# Mutating a helical minibinder against a Holdemania transcriptional regulator

The target is a BlaI/MecI/CopY family transcriptional regulator from Holdemania, or possibly one domain of it.

Target sequence: MRVERENTLTFVKEIVMIILTNVEVRRMSGEKRLPDTELEVMTAIWKCEIPVKTSEIARHIERDWTMSTIQALLARLEEKGYVSVVKEGRLKTYVPLISEEEYRDQETVRFFERFHRKSVRSLFMTLVKNESLTEADLEELEAIIRKEEKRND

The site runs from a helix near the target's N terminus to a patch of strands and loops with acidic residues alongside. The 84-residue binder lays two helices across it.

Starting binder: SEDERRQDIRLLLQLRAFLEDDKAGQRERIRSLRRRLEALKGSDDRAARRRLERRLQLSQALYRAADSAYGQVEARLEEDRREQ

Backbone model:
């Protein structure tokens, strides 16, 4: 039990760190939703090889927008920190600062999709039954799990 | 009991599958961040490069944590197999 208890505690703390870190990554990506017009421009950028020219972005936009409109939306996206401009002489190219996966992850709780909340509690109770955790360990873990549950409400 | 052992194994297998997916997702995010940083090499936007560099460091740490947890899950699955 001596080595098993330390390995069990390390294991549980690593799972908790993964949960907390996945929450942190989502918060870094979890800005307000873009307006539909700006999101359509970002979606076009994500389909292109980077750095991408405005003309190539326009080819992936199904709206009947002028180049002037697309450039105005790109300026708004740059101001919001979604793209950065890389100039090649007079030519502007764009690099997305947030990927499509990063943008969409703010709307998904991937840990709870695969490791159901009930399953997390069951794993916790199993470790308690096996006497692999102290009371202090239990209180720390419960606080972290409660914090995660509140964020999903 | 045997029911509890089966439930423990089932939970460990679910966690392993989650960690495999998480590792793959972090690996792809690292590749994406590196491509974006490469594309920014000619840029004067130093804040954007720093922001992506910080994100890259975070994703690398997340990958290492998930990989360490994956190894611990594998070790526990091996322990459970021997105790049959």
């Amino acid at each position: 039990m001596r080595v098993e208890r330390e390995n069990t505690l390390t294991f549980v703390k690593e799972i908790v760190m993964i949960i907390l870190t996945n929450v942190e990554v989502r918060r870094m990506s979890g800005e307000k939703r873009l307006p539909d017009t700006e999101l359509e421009v970002m979606t076009a950028i994500w389909k292109c090889e980077i750095p991408v020219k405005t003309s190539e972005i326009a080819r992936h936009i199904e709206r009947d927008w002028t180049m002037s409109t697309i450039q105005a939306l790109l300026a708004r996206l740059e101001e919001k920190g979604y793209v950065s401009v890389v100039k090649e002489g007079r030519l502007k190219t764009y690099v997305p600062l947030i990927s499509e996966e990063e943008y969409r992850d703010q709307e998904t709780v991937r840990f709870f999709e695969r490791f159901h909340r009930k399953s997390v509690r069951s794993l916790f109770m199993t470790l308690v039954k096996n006497e692999s955790l102290t009371e202090a360990d239990l209180e720390e873990l419960e606080a972290i799990i409660r914090k995660e549950e509140k964020r999903n409400d | 009991s045997e029911d509890e052992r089966r439930q423990d194994i089932r939970l460990l297998l679910q966690l392993r599958a989650f960690l495999e997916d998480d590792k793959a997702g972090q690996r792809e995010r690292i590749r994406s961040l590196r491509r974006r940083l490469e594309a920014l090499k000619g840029s004067d936007d130093r804040a954007a490069r720093r922001r992506l560099e910080r994100r890259l460091q975070l994703s690398q740490a997340l990958y290492r944590a998930a990989d360490s947890a994956y190894g611990q899950v594998e070790a526990r699955l091996e322990e459970d197999r021997r105790e049959q």

All structures and effects here come from computed predictions, and none is measured. Each mutant is built on the best design so far and compared with it.

## The N-terminal helix of the target

The first mutant changes F to L at position 18, L to M at position 58 and A to R at position 65. Versus the starting design, it is predicted to be the stronger binder.

In binder helix 1, F18 has no stable contact, whereas L18 rests against target I19. In helix 2, M58 keeps the contact with target V25, and R65 replaces a glancing touch on target I18 with a hydrogen bond to target N22. Binder L19 and D22 also engage this helix. No single mutation can take the credit, and all three are carried forward.

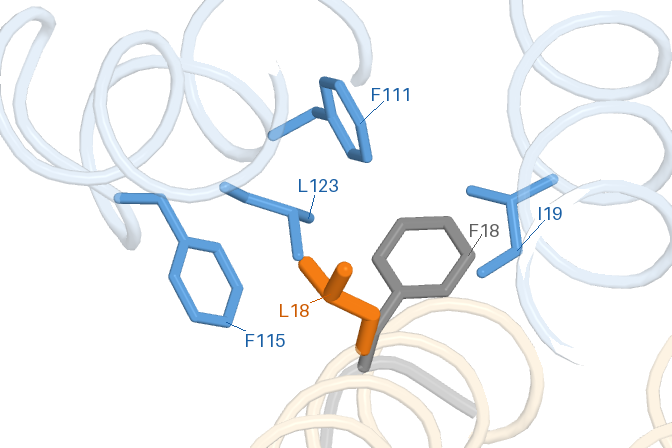
F to L at position 18 near target I19, F111, F115 and L123, with the old binder laid onto the new pose, the old side chain gray, the new one orange and target residues blue. In every panel, a dashed line is a polar contact in that particular model; only those that persist from model to model count as bonds in the text.

Let's talk about L to F at position 15 with D to E at position 21. The pair leaves predicted binding about the same.

Binder F15 keeps the leucine's contacts with target V12 and I15 and adds V16, while binder E21 finds a salt bridge to target R114. However, binder D8 loses target R5 and T8, and binder L19 loses target I15. Gains and losses may cancel, and neither mutation is kept.

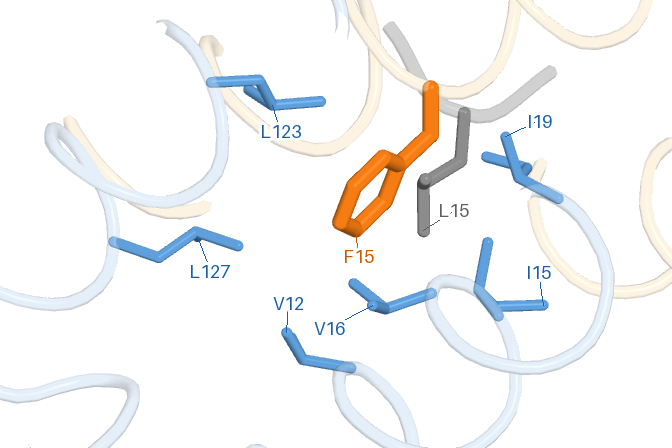
L to F at position 15, with target V12, I15, V16, I19, L123 and L127.

## The strand patch and the opposite end of the site

Model output for R to Y at position 36: improved binding to the target.

Binder R36, in helix 1, lies against target I50, V95 and S99, hydrogen-bonds to the L97 backbone and forms a salt bridge with E102. Tyrosine gives up those polar bonds but keeps the other contacts and adds target P96. A flat ring probably suits this largely nonpolar patch better than a flexible, charged chain. Y36 is carried forward.

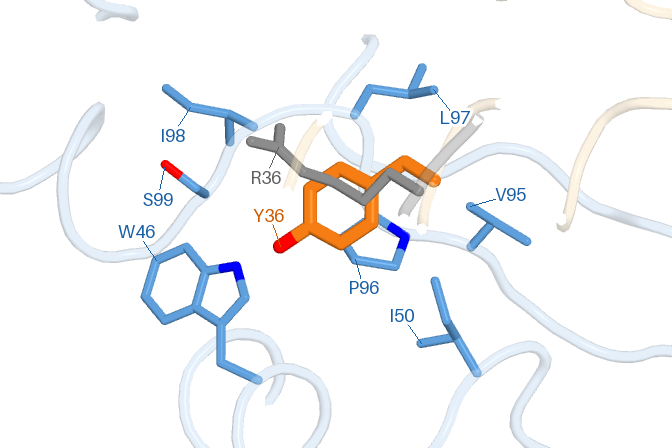
R to Y at position 36, with target W46, I50, V95 and residues P96 to S99.

Versus the best design so far, the mutant with R to A at position 76 is predicted to be the weaker binder.

Binder R76, late in helix 2, lies along target F11 and hydrogen-bonds to T8. Alanine still touches F11 but cannot make the hydrogen bond, which plausibly explains the decline. Arginine stays.

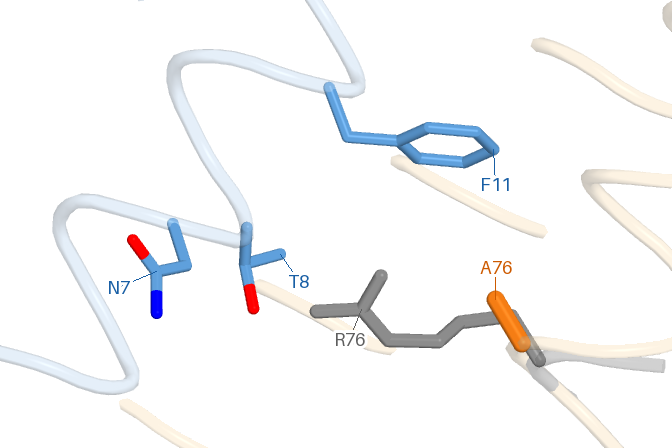
R to A at position 76, with target N7, T8 and F11.

Let's talk about A to L at position 39. It makes no clear difference to predicted binding.

Binder A39 sits beside Y36, against target I50 and V95. Leucine also reaches target P51, while binder R55 loses its salt bridge to target E31. There seems to be room for a larger side chain but little reward, so alanine stays.

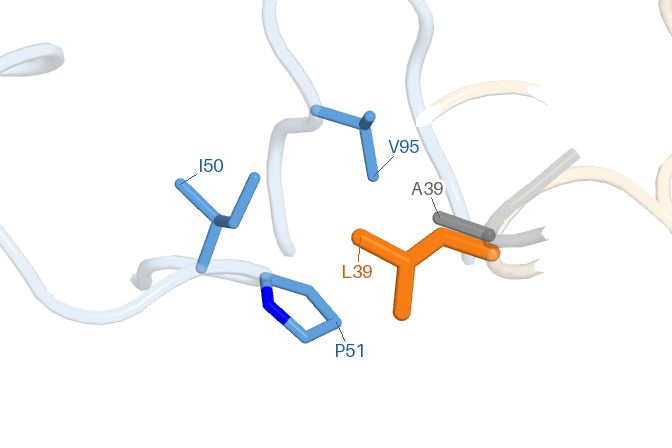
A to L at position 39, with target I50, P51 and V95.

Model output for D to E at position 8 with R to W at position 76: impaired binding to the target.

Binder E8 keeps the salt bridge to target R5 but loses contact with T8. Binder W76 covers target T8 and F11 without the hydrogen bond to T8. As with alanine, that missing bond may matter, although position 8 could share the blame. Both mutations are dropped.

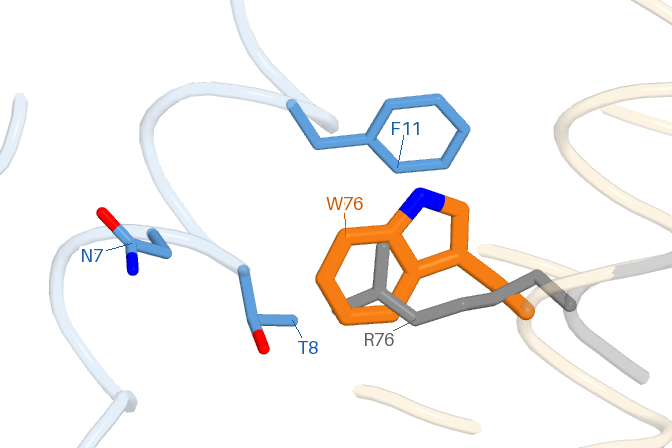
R to W at position 76, with target N7, T8 and F11.

Versus the best design so far, the mutant with E to S at position 4 and L to D at position 52 is predicted to be a far weaker binder.

Binder S4 hydrogen-bonds to target R5, which the glutamate only grazes. Binder D52, in helix 2, still meets target L97, but puts a carboxylate where two leucines were in contact. The pose shifts, binder Y36 and A39 both lose target I50, and Y36 also loses S99. The cost of shielding a charge from water is a likely cause, though not an isolated one. Neither mutation is kept.

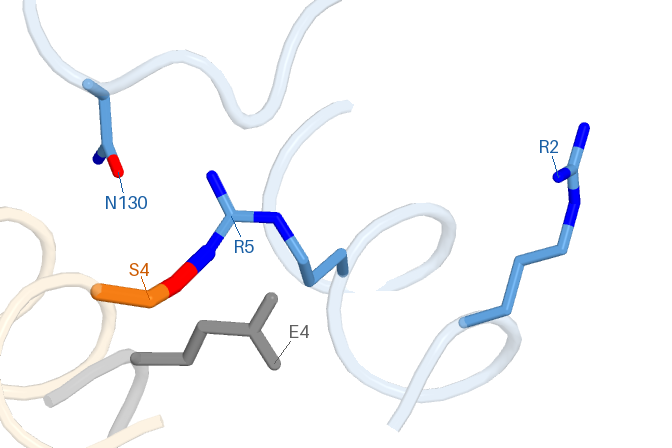
E to S at position 4, with target R2, R5 and N130.

Let's talk about Y to R at position 36, R to P at position 46 and L to M at position 62. Together they hurt predicted binding.

Binder R36 recovers its bonds to target L97 and E102 but gives up P96 and S99, consistent with the earlier preference for tyrosine. Position 46 has no lasting target contact either way, though proline could affect the start of helix 2. Binder M62 keeps the contacts with target N22 and V25 and adds R26. The set is dropped.

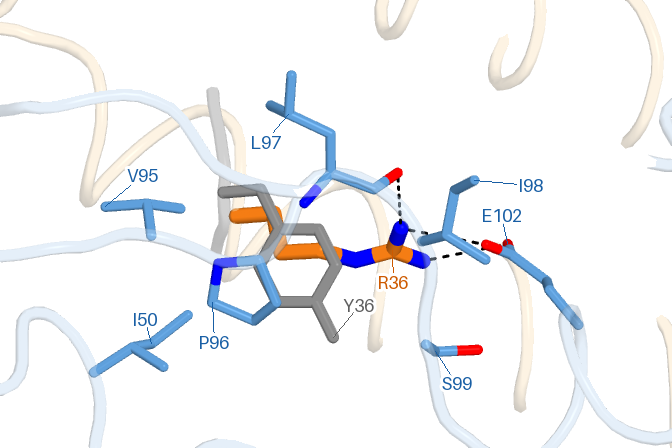
Y to R at position 36, with target I50, V95, residues P96 to S99 and E102.

## The middle of the helical face

Model output for L to N at position 15: impaired binding to the target.

Binder L15 nestles against target V12 and I15, while asparagine holds no stable contact. A polar amide probably makes a poor partner for these branched hydrocarbon side chains. Leucine stays.

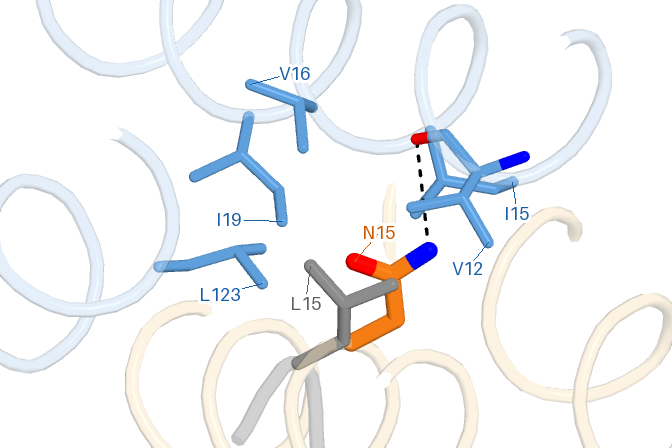
L to N at position 15, with target V12, I15, V16, I19 and L123.

Versus the best design so far, the mutant with Q to M at position 7, D to N at position 22 and L to I at position 62 is predicted to be the weaker binder.

Binder M7 trades a hydrogen bond with target R146 for contact with N130. At binder position 22, losing the charge removes the salt bridge to target R26, and the hydrogen bond to target N22 goes too. Binder I62 meets target T21 and V25 but loses N22, including a backbone hydrogen bond. Any of these losses could contribute, and none of the mutations is kept.

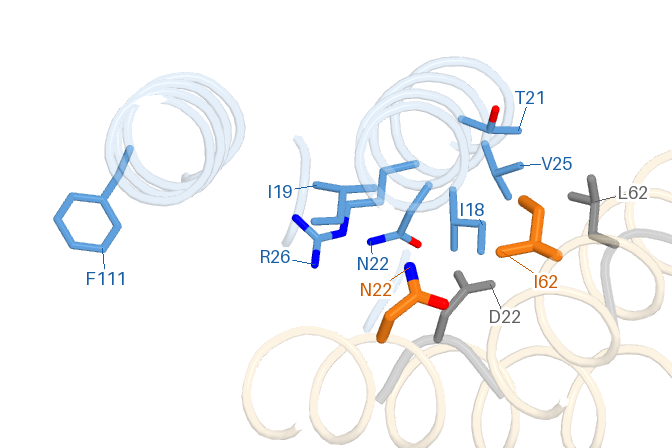
L to I at position 62 and D to N at position 22, with target I18, I19, T21, N22, V25 and R26.

Let's talk about Q to E at position 14, L to V at position 15 and D to N at position 22. They leave predicted binding essentially unchanged.

Binder E14 moves from target R117 to S119 and L123, hydrogen-bonding to the serine. Binder V15 loses target V12 but keeps I15. Binder N22 again lacks the salt bridge, but here hydrogen-bonds to target N22 and E107. That bridge therefore seems dispensable in some settings, and a smaller nonpolar residue seems tolerable at position 15. The best design so far stands.

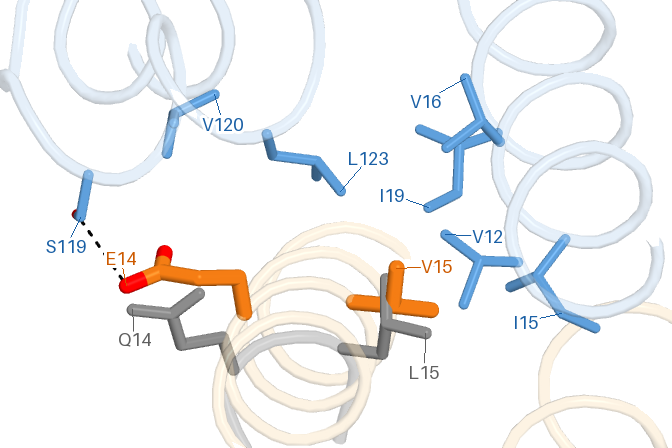
L to V at position 15 and Q to E at position 14, with target V12, I15, S119 and L123.

Model output for Q to W at position 7, L to T at position 11 and L to E at position 15: impaired binding to the target.

The binder adopts a different pose. Its W7 meets target V3 instead of R146, its T11 loses target V12 and I145 and only brushes E6, and its E15 has no lasting contact. Making two leucines polar probably undermines the nonpolar face of helix 1, in line with asparagine at position 15. All three are dropped.

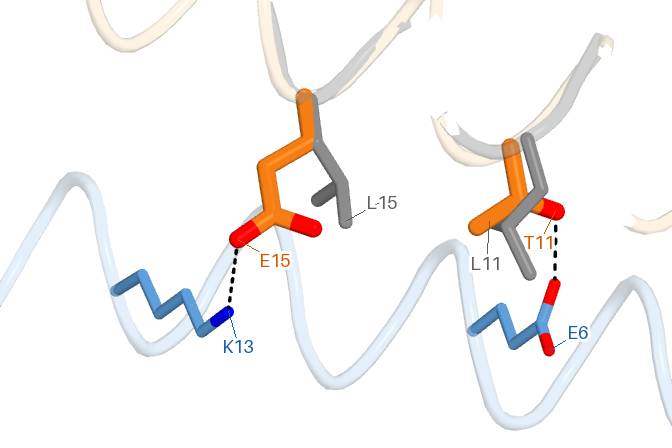
L to T at position 11 and L to E at position 15 near target E6 and K13, with the old binder laid onto the new pose.

## The acidic edge and the helices beside it

Versus the best design so far, the mutant with L to V at position 19 and R to K at position 55 is predicted to be the stronger binder.

Binder V19 keeps target I19 and lets go of I15. Binder K55 retains the hydrogen bond to the target L97 backbone, but its salt bridge moves from E31 to E102, the partner that position 36 gave up on becoming tyrosine. Binder D8 also gains a hydrogen bond to target T8. The new charge pairing may help, though valine's share is unknown. Both mutations are carried forward.

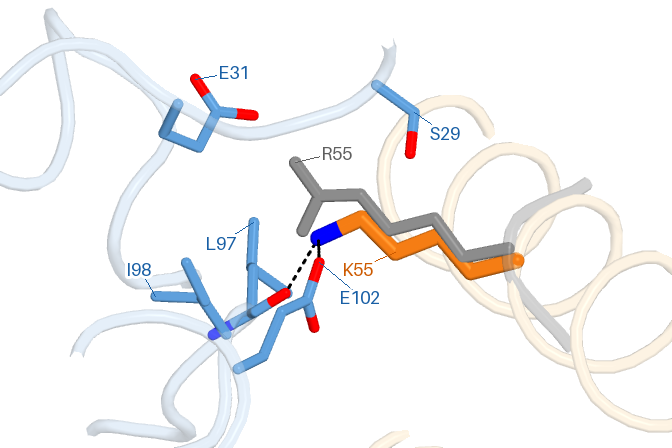
R to K at position 55, with target S29, E31, L97, I98 and E102.

Let's talk about Q to M at position 14, L to S at position 40 and L to F at position 62. They severely hurt predicted binding.

Binder M14 leaves target S119 and L123 for L141 and I145. Binder S40 only grazes target V86 and V95, where leucine sits against V95. Binder F62 still meets target N22, V25 and R26 but lacks the backbone hydrogen bond, and binder L18 loses target I19. With several regions disturbed, the cause remains unresolved. The set is dropped.

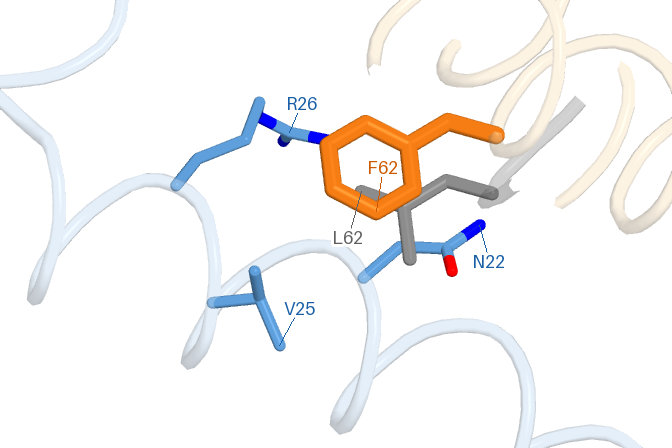
L to F at position 62, with target N22, V25 and R26.

Model output for L to I at position 18, S to T at position 32 and L to Q at position 62: impaired binding to the target.

Binder L18 now sits among target V16, I19, F115, V120, L123 and F124. Isoleucine keeps V120 and L123 and adds S119 but loses the rest, perhaps because it branches closer to the backbone. Binder T32, like serine, only skims target S99, and binder Q62 loses target R26. The poorer fit at position 18 is a plausible but unproven cause. None is kept.

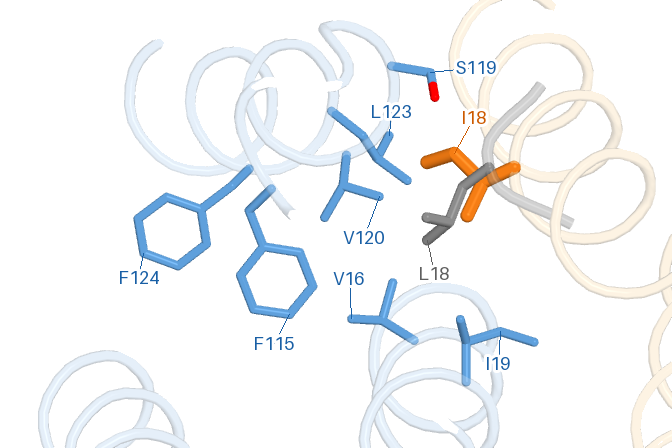
L to I at position 18, with target V16, I19, F115, S119, V120, L123 and F124.

Versus the best design so far, the mutant with S to D at position 32 is predicted to be an equally good binder.

Aspartate makes fuller contact with target S99 but forms no hydrogen bond or salt bridge. This helix 1 position appears peripheral, and serine stays.

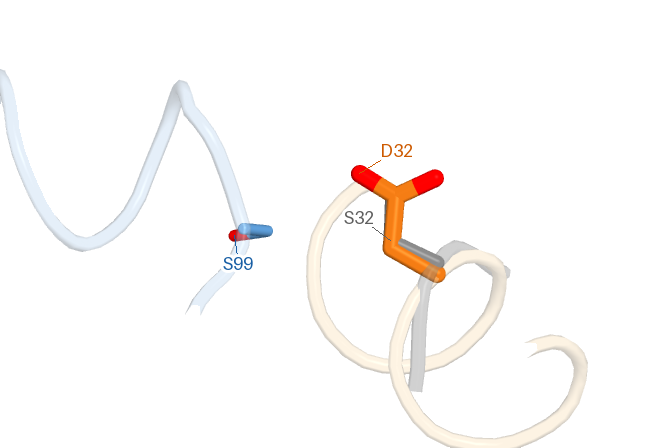
S to D at position 32, with target S99.

Let's talk about R to I at position 29. It doesn't appreciably change predicted binding.

Binder R29 forms salt bridges with target E101 and D105 but also lies near the positive target R26. Isoleucine removes both attraction and repulsion and rests against target E101 and E102. These effects may offset each other, and arginine stays.

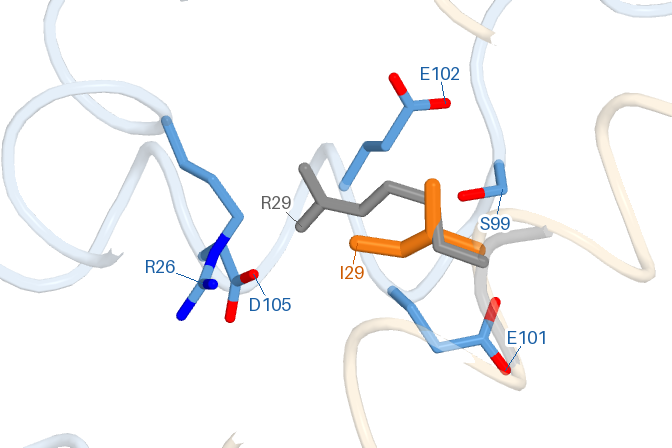
R to I at position 29, with target R26, S99, E101, E102 and D105.

## What the target wants from a binder

The best design overall carries L18, V19, Y36, K55, M58 and R65. It has a confidently modelled interface and is predicted to bind far better than the starting design.

Final binder: SEDERRQDIRLLLQLRALVEDDKAGQRERIRSLRRYLEALKGSDDRAARRRLERKLQMSQALYRRADSAYGQVEARLEEDRREQ

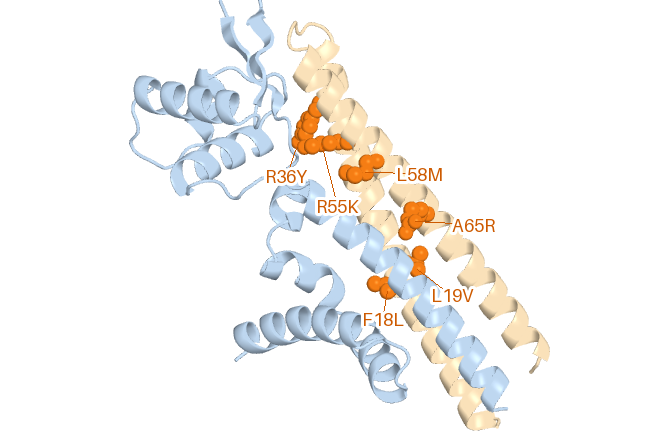
The whole final complex, with the target pale blue, the binder pale orange and side chains that differ from the start as orange spheres.

Single mutations give the clearest guidance. The predictions favor tyrosine over arginine at binder position 36, against target I50, V95 and P96. They favor a nonpolar residue at position 15, against target V12 and I15, and arginine at position 76, which lies along target F11 and hydrogen-bonds to T8.

Combined mutations give weaker evidence for leucine at binder position 18, in the nonpolar pocket around target I19 and L123, and for leucines at positions 11, 40 and 52. Lysine at position 55 beside target E102 and arginine at position 65 beside target N22 both belong to favored sets. Every mutant replacing binder L62 fares worse, but always with other mutations present.

The predictions argue against polar or charged replacements for the interface leucines, and against giving up the hydrogen bond at position 76. Binder positions 29, 32 and 39 tolerate the substitutions tried, and extra contact at 32 or 39 brings no predicted gain.